Recognition of a nucleoplasmin-like domain by a minibinder

The target is a nucleoplasmin-like domain from Pentapetalae: MEFWGVEVKAGETFKVELEPGRYLHLSQATLGESKKKGNESVPIFLKFNDQKLVLGTLSPVNFPQISFDLVFEKEFELSHNWKNGSLYFCGYTSFMDDDEYP

The starting design is an 88-residue minibinder: SAESFDVSRENLKRKLDRFEAFARALAASDPDIDLVELGYYFSERKNSYFFRAAFRDRKTGKSIGLEQQARRLPDGRFMPRPIRIFEA

Computed backbone of the complex, before any changes:
Amino acid sequence: MEFWGVEVKAGETFKVELEPGRYLHLSQATLGESKKKGNESVPIFLKFNDQKLVLGTLSPVNFPQISFDLVFEKEFELSHNWKNGSLYFCGYTSFMDDDEYP
Amino acid sequence: SAESFDVSRENLKRKLDRFEAFARALAASDPDIDLVELGYYFSERKNSYFFRAAFRDRKTGKSIGLEQQARRLPDGRFMPRPIRIFEA
């Protein structure tokens, strides 16, 4: 089990690639420091199997972070539309032991 | 006991309701995505409920699946594992 974390900057799409037999647990997304004062809604985009989904919505004042309990076995992409800073994602990677994830 | 049984049933219902709410929220991401499966079953071999959902993109025919195992604990409560996201 290894810690995993990434910063996704404004306008960036981050591709998460996994080695065969490994899983990624996505645990949290957090807004970074804001360049401006505000409470705008910030959707978190997931692209998986060519489908773009909204995992959740952050906001600087009311909802600056969201917890997840999601496991990915294949590659996916993370993005957002926040202009005022980065989003930070964290979790862990692990090996599949038989047919169960850690 | 009857009290223990009621707590176990409430515990399971809360977990299932959370899974269903998450699945429906994801399906609402795009009007071209249909929620085509939403249900659960119990596995005797795994001593667990499995919650399942599937979304289908009308334009491409591609699907995404969700599955969450909820293992039965010795005290009768159900402990959910992470939600798996996979290509269906």

The site lies along target strands bearing the hydrophobic residues F48, L53, L55, L70 and F72, bordered by polar loops and the C-terminal tail. Binder strand 5 pairs with the target backbone at D69 and V71, strand 3 meets target N49 to Q51, and helix 1 lies against the target's leucines.

All structures here are modeled, so every effect on binding is a prediction rather than a measurement. Each round makes substitutions in the template, the best binder so far.

1. The substitutions are K to A at position 15, in helix 1 without lasting target contact, and P to A at position 82, a loop residue resting on target H25, D69 and V71. The prediction is essentially level, and the template stays. Binder A82 keeps target D69 and gains a backbone hydrogen bond with target P102, which may offset the lost ring contacts.

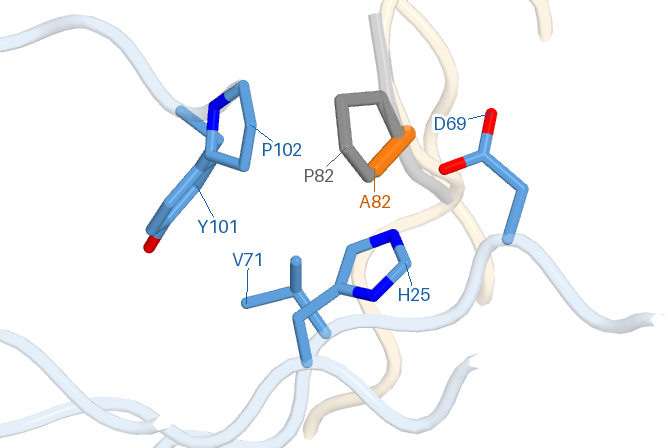
P to A at position 82 near target H25, D69 and V71, with the old side chain gray, the new one orange and target residues blue. In every panel, a dashed line is a polar contact in that particular model; the text follows the consensus of the predictions, so the two can differ.

2. This round combines I to V at position 33, R to Q at 81, P to S at 82 and I to F at 85. Binder I33 grazes target Q51 to L53, R81 bonds to the tail backbone, P82 meets target H25, and I85 lies against target F48, L70 and F72. The variant is inferior by the score. Phenylalanine also reaches target L46, but losing the tail bonds and the H25 contact may outweigh that gain.

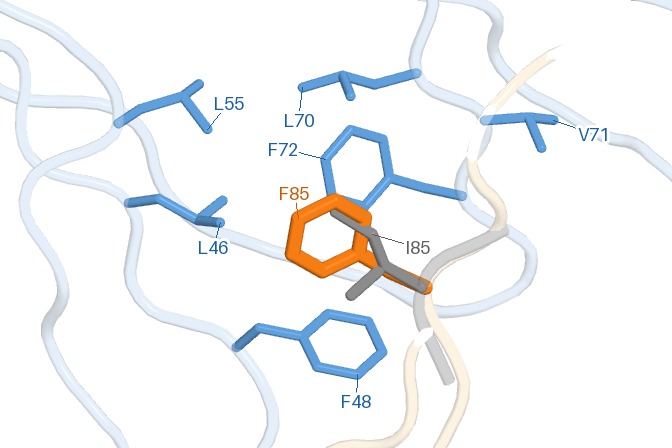
I to F at position 85, among target L46, F48, L70 and F72.

3. F to L at position 22 accompanies D to E at 57, K to Y at 62 and I to V at 64. The old residues respectively touch target L70, touch Q51, form a salt bridge with D50 and cover F48. The set is computed to be strongly unfavorable. No reliable bound arrangement emerges, so contacts cannot identify the cause.

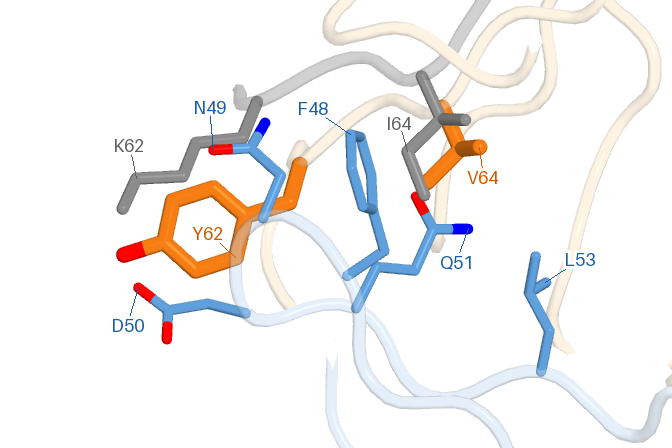
I to V at position 64 and K to Y at 62, beside target F48 to Q51.

4. Strand 3 receives K to L at position 62, I to S at 64 and Q to M at 69, while strand 5 receives I to W at 85. The originals respectively pair with target D50, cover F48, skim Y101 and sit among F48, L70 and F72. The design comes out far behind in the prediction. Tryptophan reaches target L53 and L55 as helix 1 loses contact with them, suggesting crowding, and the salt bridge to target D50 disappears.

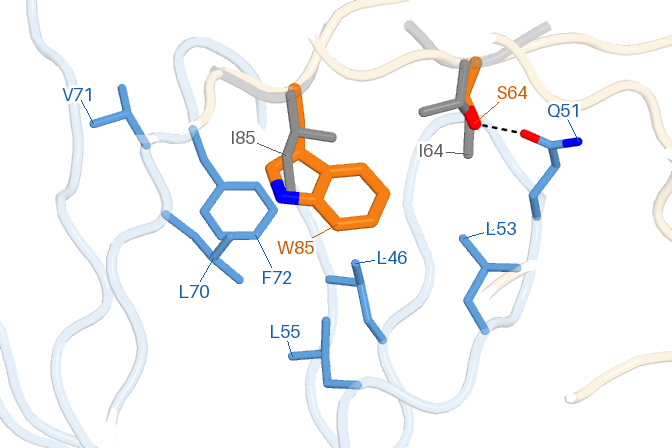
I to W at position 85 and I to S at 64, with target Q51, L53, L55 and F72.

5. S to Q at position 29 comes with R to K at 71, I to W at 83 and I to V at 85. Binder S29 bonds to the backbone of target V54, R71 pairs with target E100, and the isoleucines make the strand pairing. By the score, the result is greatly inferior. Its placement on the target is uncertain, leaving the cause unresolved.

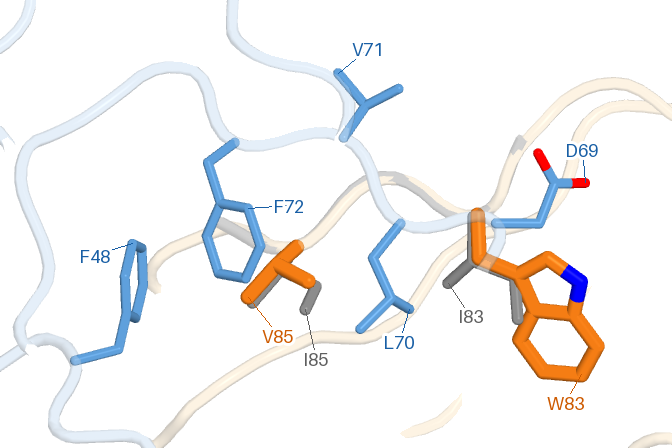
I to V at position 85 and I to W at 83, along target D69 to F72.

6. L to F at position 26 alters a helix contact with target L55, and I to R at 33 alters a strand 1 residue skimming target Q51 to L53. The pair is computed to be very unfavorable. Arginine hydrogen-bonds to target Q51 and K52, while phenylalanine shifts to target L53, which binder S29 releases. The new bonds apparently cannot repay disturbed helix packing or the cost of a charge beside leucine.

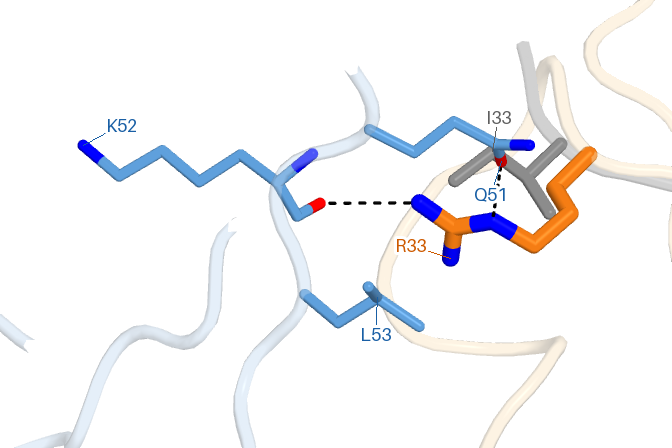
I to R at position 33, facing target Q51, K52 and L53.

7. The substitutions are F to I at position 22, which contacts target L70, and E to S at 87, which forms a salt bridge with target K74. The prediction puts the variant far behind. Binder I22 has no lasting target contact, and S87 offers the lysine a neutral hydrogen bond. Lost hydrophobic reach and lost charge pairing could both contribute.

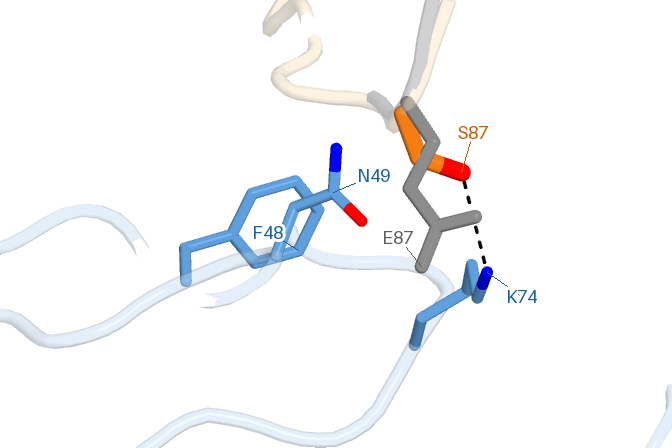
E to S at position 87, near target F48, N49 and K74.

8. R to L at position 81 joins I to Y at 83. The arginine bonds to the backbone of target Y101 and P102, and the isoleucine leans on target L70. This design is much inferior by the score. Strand pairing survives, but the leucine side chain cannot hydrogen-bond to the tail, and binder S29 loses its bond to target V54, perhaps because the bulky tyrosine shifts the fit.

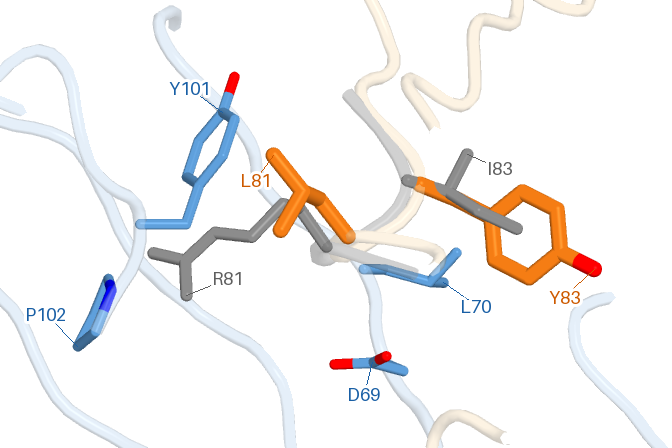
I to Y at position 83 and R to L at 81, with target L70, Y101 and P102.

9. S to W at position 29 and P to Y at 82 replace residues that touch target L53 and V54, and target H25, D69 and V71, respectively. The pair comes out behind in the prediction. Tyrosine keeps the proline's partners, while tryptophan reaches target F45 but gives up L53 and the hydrogen bond to V54. A small hydroxyl probably suits that backbone better.

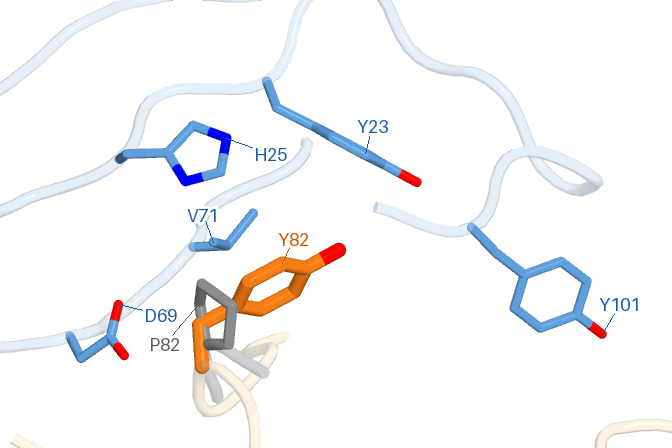
P to Y at position 82, against target H25, D69 and V71.

10. V to T at position 36, in strand 1, accompanies F to I at 50, in strand 2. Neither old residue has a lasting target contact. The variant is superior by the score and becomes the template. The new residues also stay off the target, yet binder F55 now meets target L53, and R81 bonds to the backbone of target E100. An adjustment within the binder's sheet is plausible, though neither substitution can be credited alone.

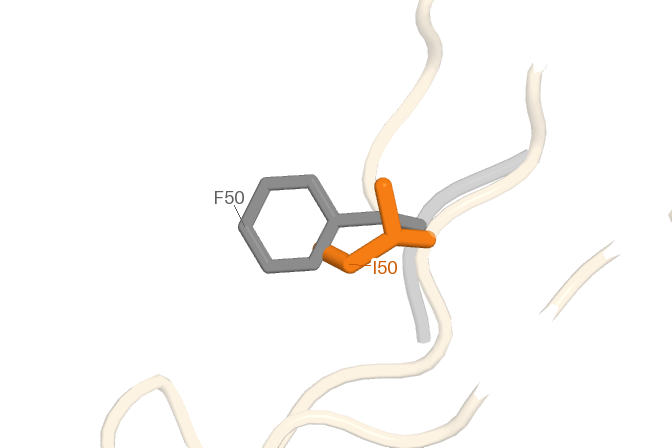
F to I at position 50, with no target residue near enough to draw.

11. F to M at position 22 and F to W at 55 change the rings touching target L70 and L53, respectively. The effect is computed to be strongly unfavorable. Tryptophan keeps its partner and bonds to target Q51, but binder M22 makes no lasting contact and S29 loses its hold. Helix 1 appears less well seated.

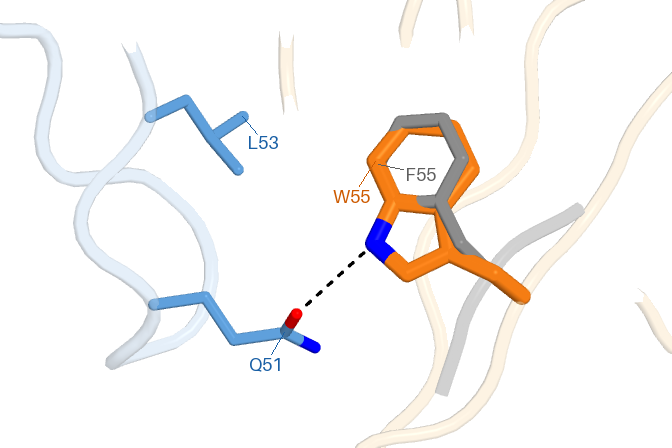
F to W at position 55, beside target Q51 and L53.

12. This round makes L to V at position 26, S to Y at 29, I to N at 64 and E to L at 87, whose target partners include L55, V54, F48 and K74, respectively. It falls far behind in the prediction. Asparagine hydrogen-bonds to target F48, N49 and Q51, but binder K62 loses its backbone bond to target Q51, and the bond to target V54 and salt bridge to K74 vanish. New polar contacts may simply be displacing established ones.

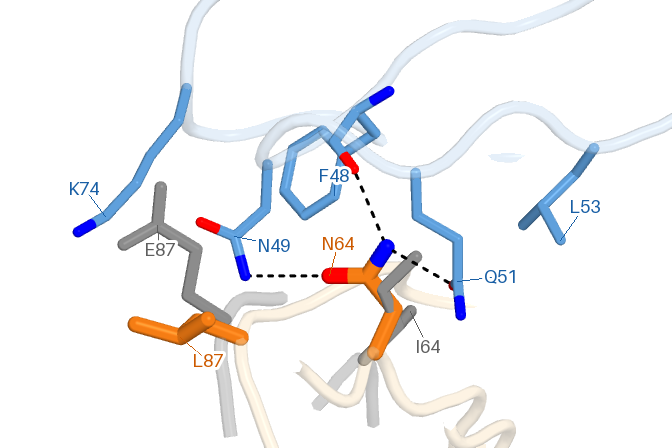
I to N at position 64 and E to L at 87, with target F48, N49, Q51 and K74.

13. L to F at position 26 comes with F to M at 55, I to L at 85 and E to Y at 87. The originals touch target L55, L53, F72 and K74, respectively, among others. The score rates the combination inferior. Binder F26 spreads over target L46, L53 and L55, and L85 keeps the isoleucine's partners. However, binder M55 makes only glancing contact, Y87 cannot form the salt bridge and R81 loses tail bonds, which together may explain the decline.

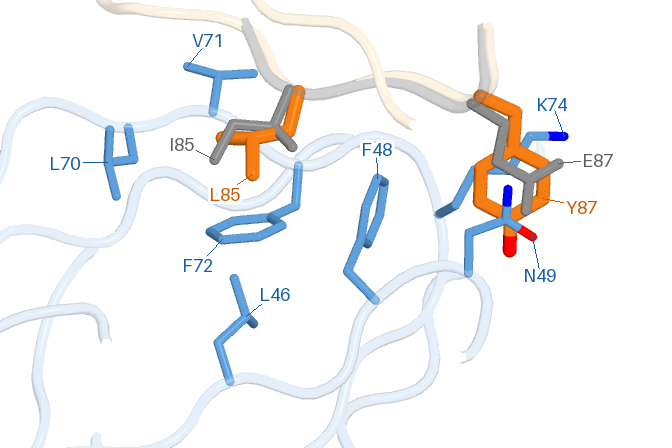
I to L at position 85 and E to Y at 87, near target F48, F72 and K74.

14. Helix 1 takes A to P at position 2, F to R at 5 and N to G at 11, all without lasting target contact. Strand 2 takes D to N at 57, against target Q51. The set is computed to be favorable and is carried forward as the template. Binder N57 retains that partner and K62 settles against target D50, although E87 loses its salt bridge. Removing a negative charge near target D50 might help, but the contacts do not clearly explain the gain.

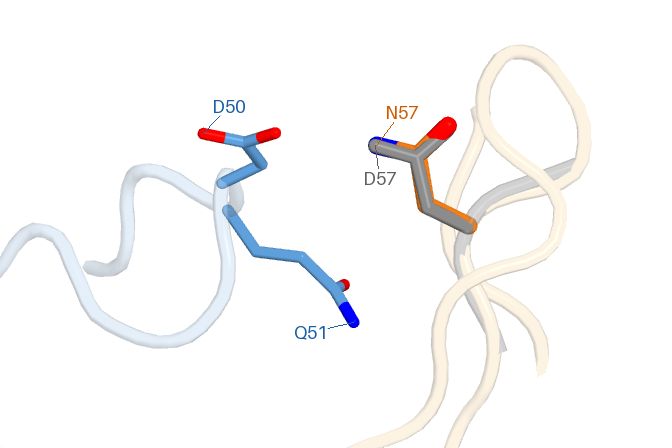
D to N at position 57, next to target D50 and Q51.

15. I to M at position 64 changes a contact with target F48 and Q51, and I to L at 83 changes one with target L70. The variant is far inferior by the score. Both keep their partners, but methionine reaches target L53 as binder F55 loses it. Isoleucine's beta branching favors strand geometry, and may matter here as much as its hydrophobicity.

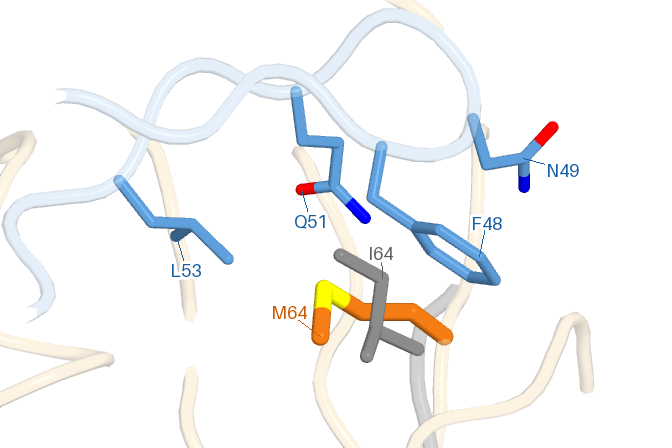
I to M at position 64, with target F48, Q51 and L53.

16. N to S at position 57, beside target Q51, is paired with P to S at 82, on target H25, D69 and V71. The prediction leaves this design far behind. Binder S57 keeps its partner, while S82 bonds to target D69 and loses H25. Alanine also loses that histidine in round 1 without a net penalty, so serine's polarity at 82, or the change at 57, is a likelier cause.

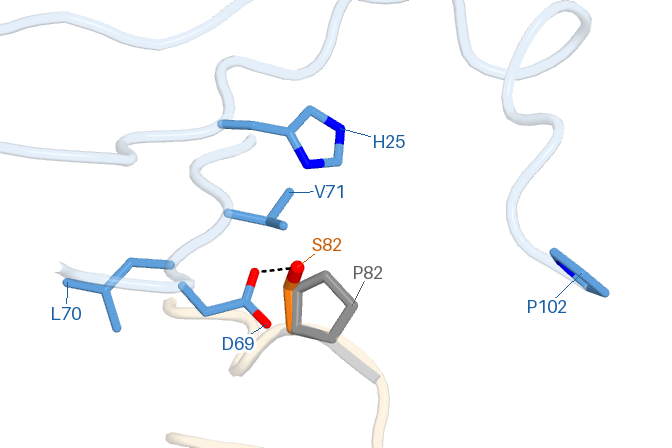
P to S at position 82, near target H25, D69 and V71.

17. F to K at position 22 replaces the ring on target L70, and R to P at 81 replaces the residue bonded to the backbone of target P102. The pair is computed to be highly unfavorable. Lysine finds no lasting partner, and proline only brushes target D69. Both a hydrophobic anchor and a tether to the tail seem to be lost.

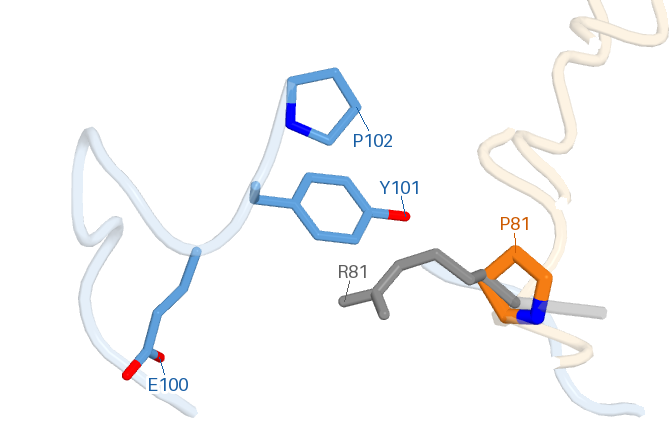
R to P at position 81, beside target E100, Y101 and P102.

18. The substitutions are F to L at position 22, R to N at 81, I to F at 83 and F to M at 86. Binder F22 and I83 share target L70, R81 holds the tail, and F86 grazes target F48. The outcome is greatly inferior by the score. Binder L22 scarcely reaches target L70, F83 moves to target D69, and N81 lacks the tail bond. Strand pairing persists, suggesting that it is insufficient without the surrounding side-chain fit.

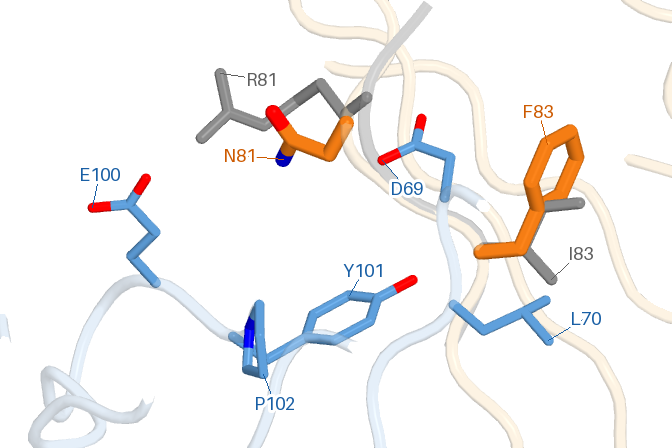
I to F at position 83 and R to N at 81, with target D69, L70 and P102.

19. R to L at position 56, which lacks lasting target contact, joins R to K at 81, I to V at 83 and F to Y at 86, which respectively meet target P102, L70 and, faintly, F48. The variant comes out far behind in the prediction. Lysine rests on target Y101 without the P102 bond, valine keeps the strand pairing, and binder P82 loses target H25. Positive charge alone may not replace arginine's hydrogen-bonding geometry.

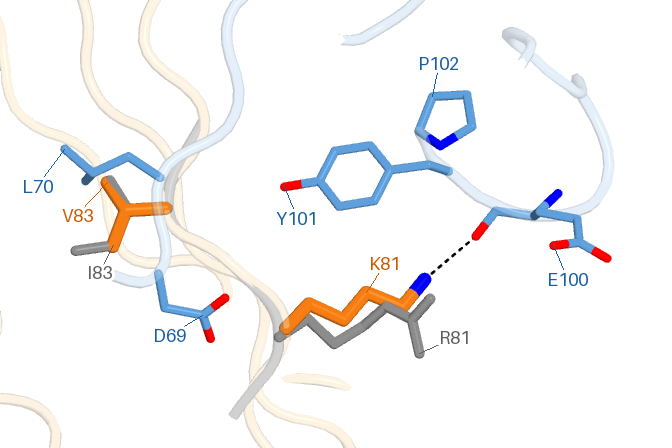
I to V at position 83 and R to K at 81, with target L70, Y101 and P102.

The best design by prediction is the template from round 14, which also carries the substitutions of round 10: SPESRDVSREGLKRKLDRFEAFARALAASDPDIDLTELGYYFSERKNSYIFRAAFRNRKTGKSIGLEQQARRLPDGRFMPRPIRIFEA

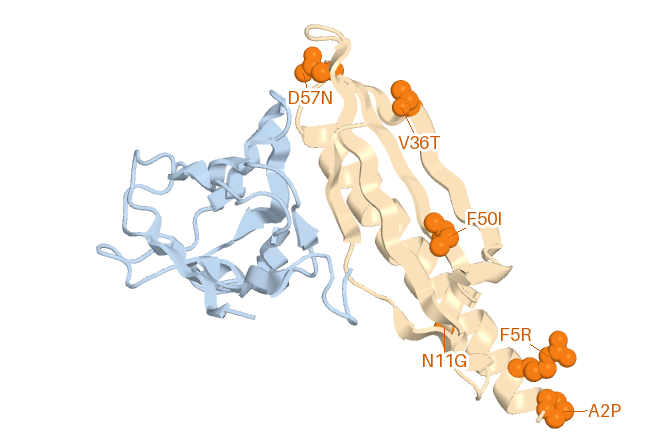
The whole final complex, with the target pale blue, the binder pale orange and side chains that differ from the start as orange spheres.

The predictions favor a binder that pairs its backbone with target D69 and V71 and presents isoleucines at positions 64, 83 and 85 to the patch around target F48, L70 and F72. They also favor binder F22 reaching target L70, L26 on target L55, F55 on target L53, and a small hydrogen-bonding serine at 29. At the rim, the preferred design has K62 paired with target D50, R84 paired with target E73, and R81 bonded to the tail backbone. Binder position 82 suits proline and appears to tolerate alanine.

The predictions disfavor variants that put aromatic bulk at 29, 83 or 85, polar residues at 64, or replacements at 22 or 81, even when new contacts appear. Because substitutions come in groups, these positional preferences remain inferences. The computed gains come from sets that preserve the central contacts and mostly change residues away from the target.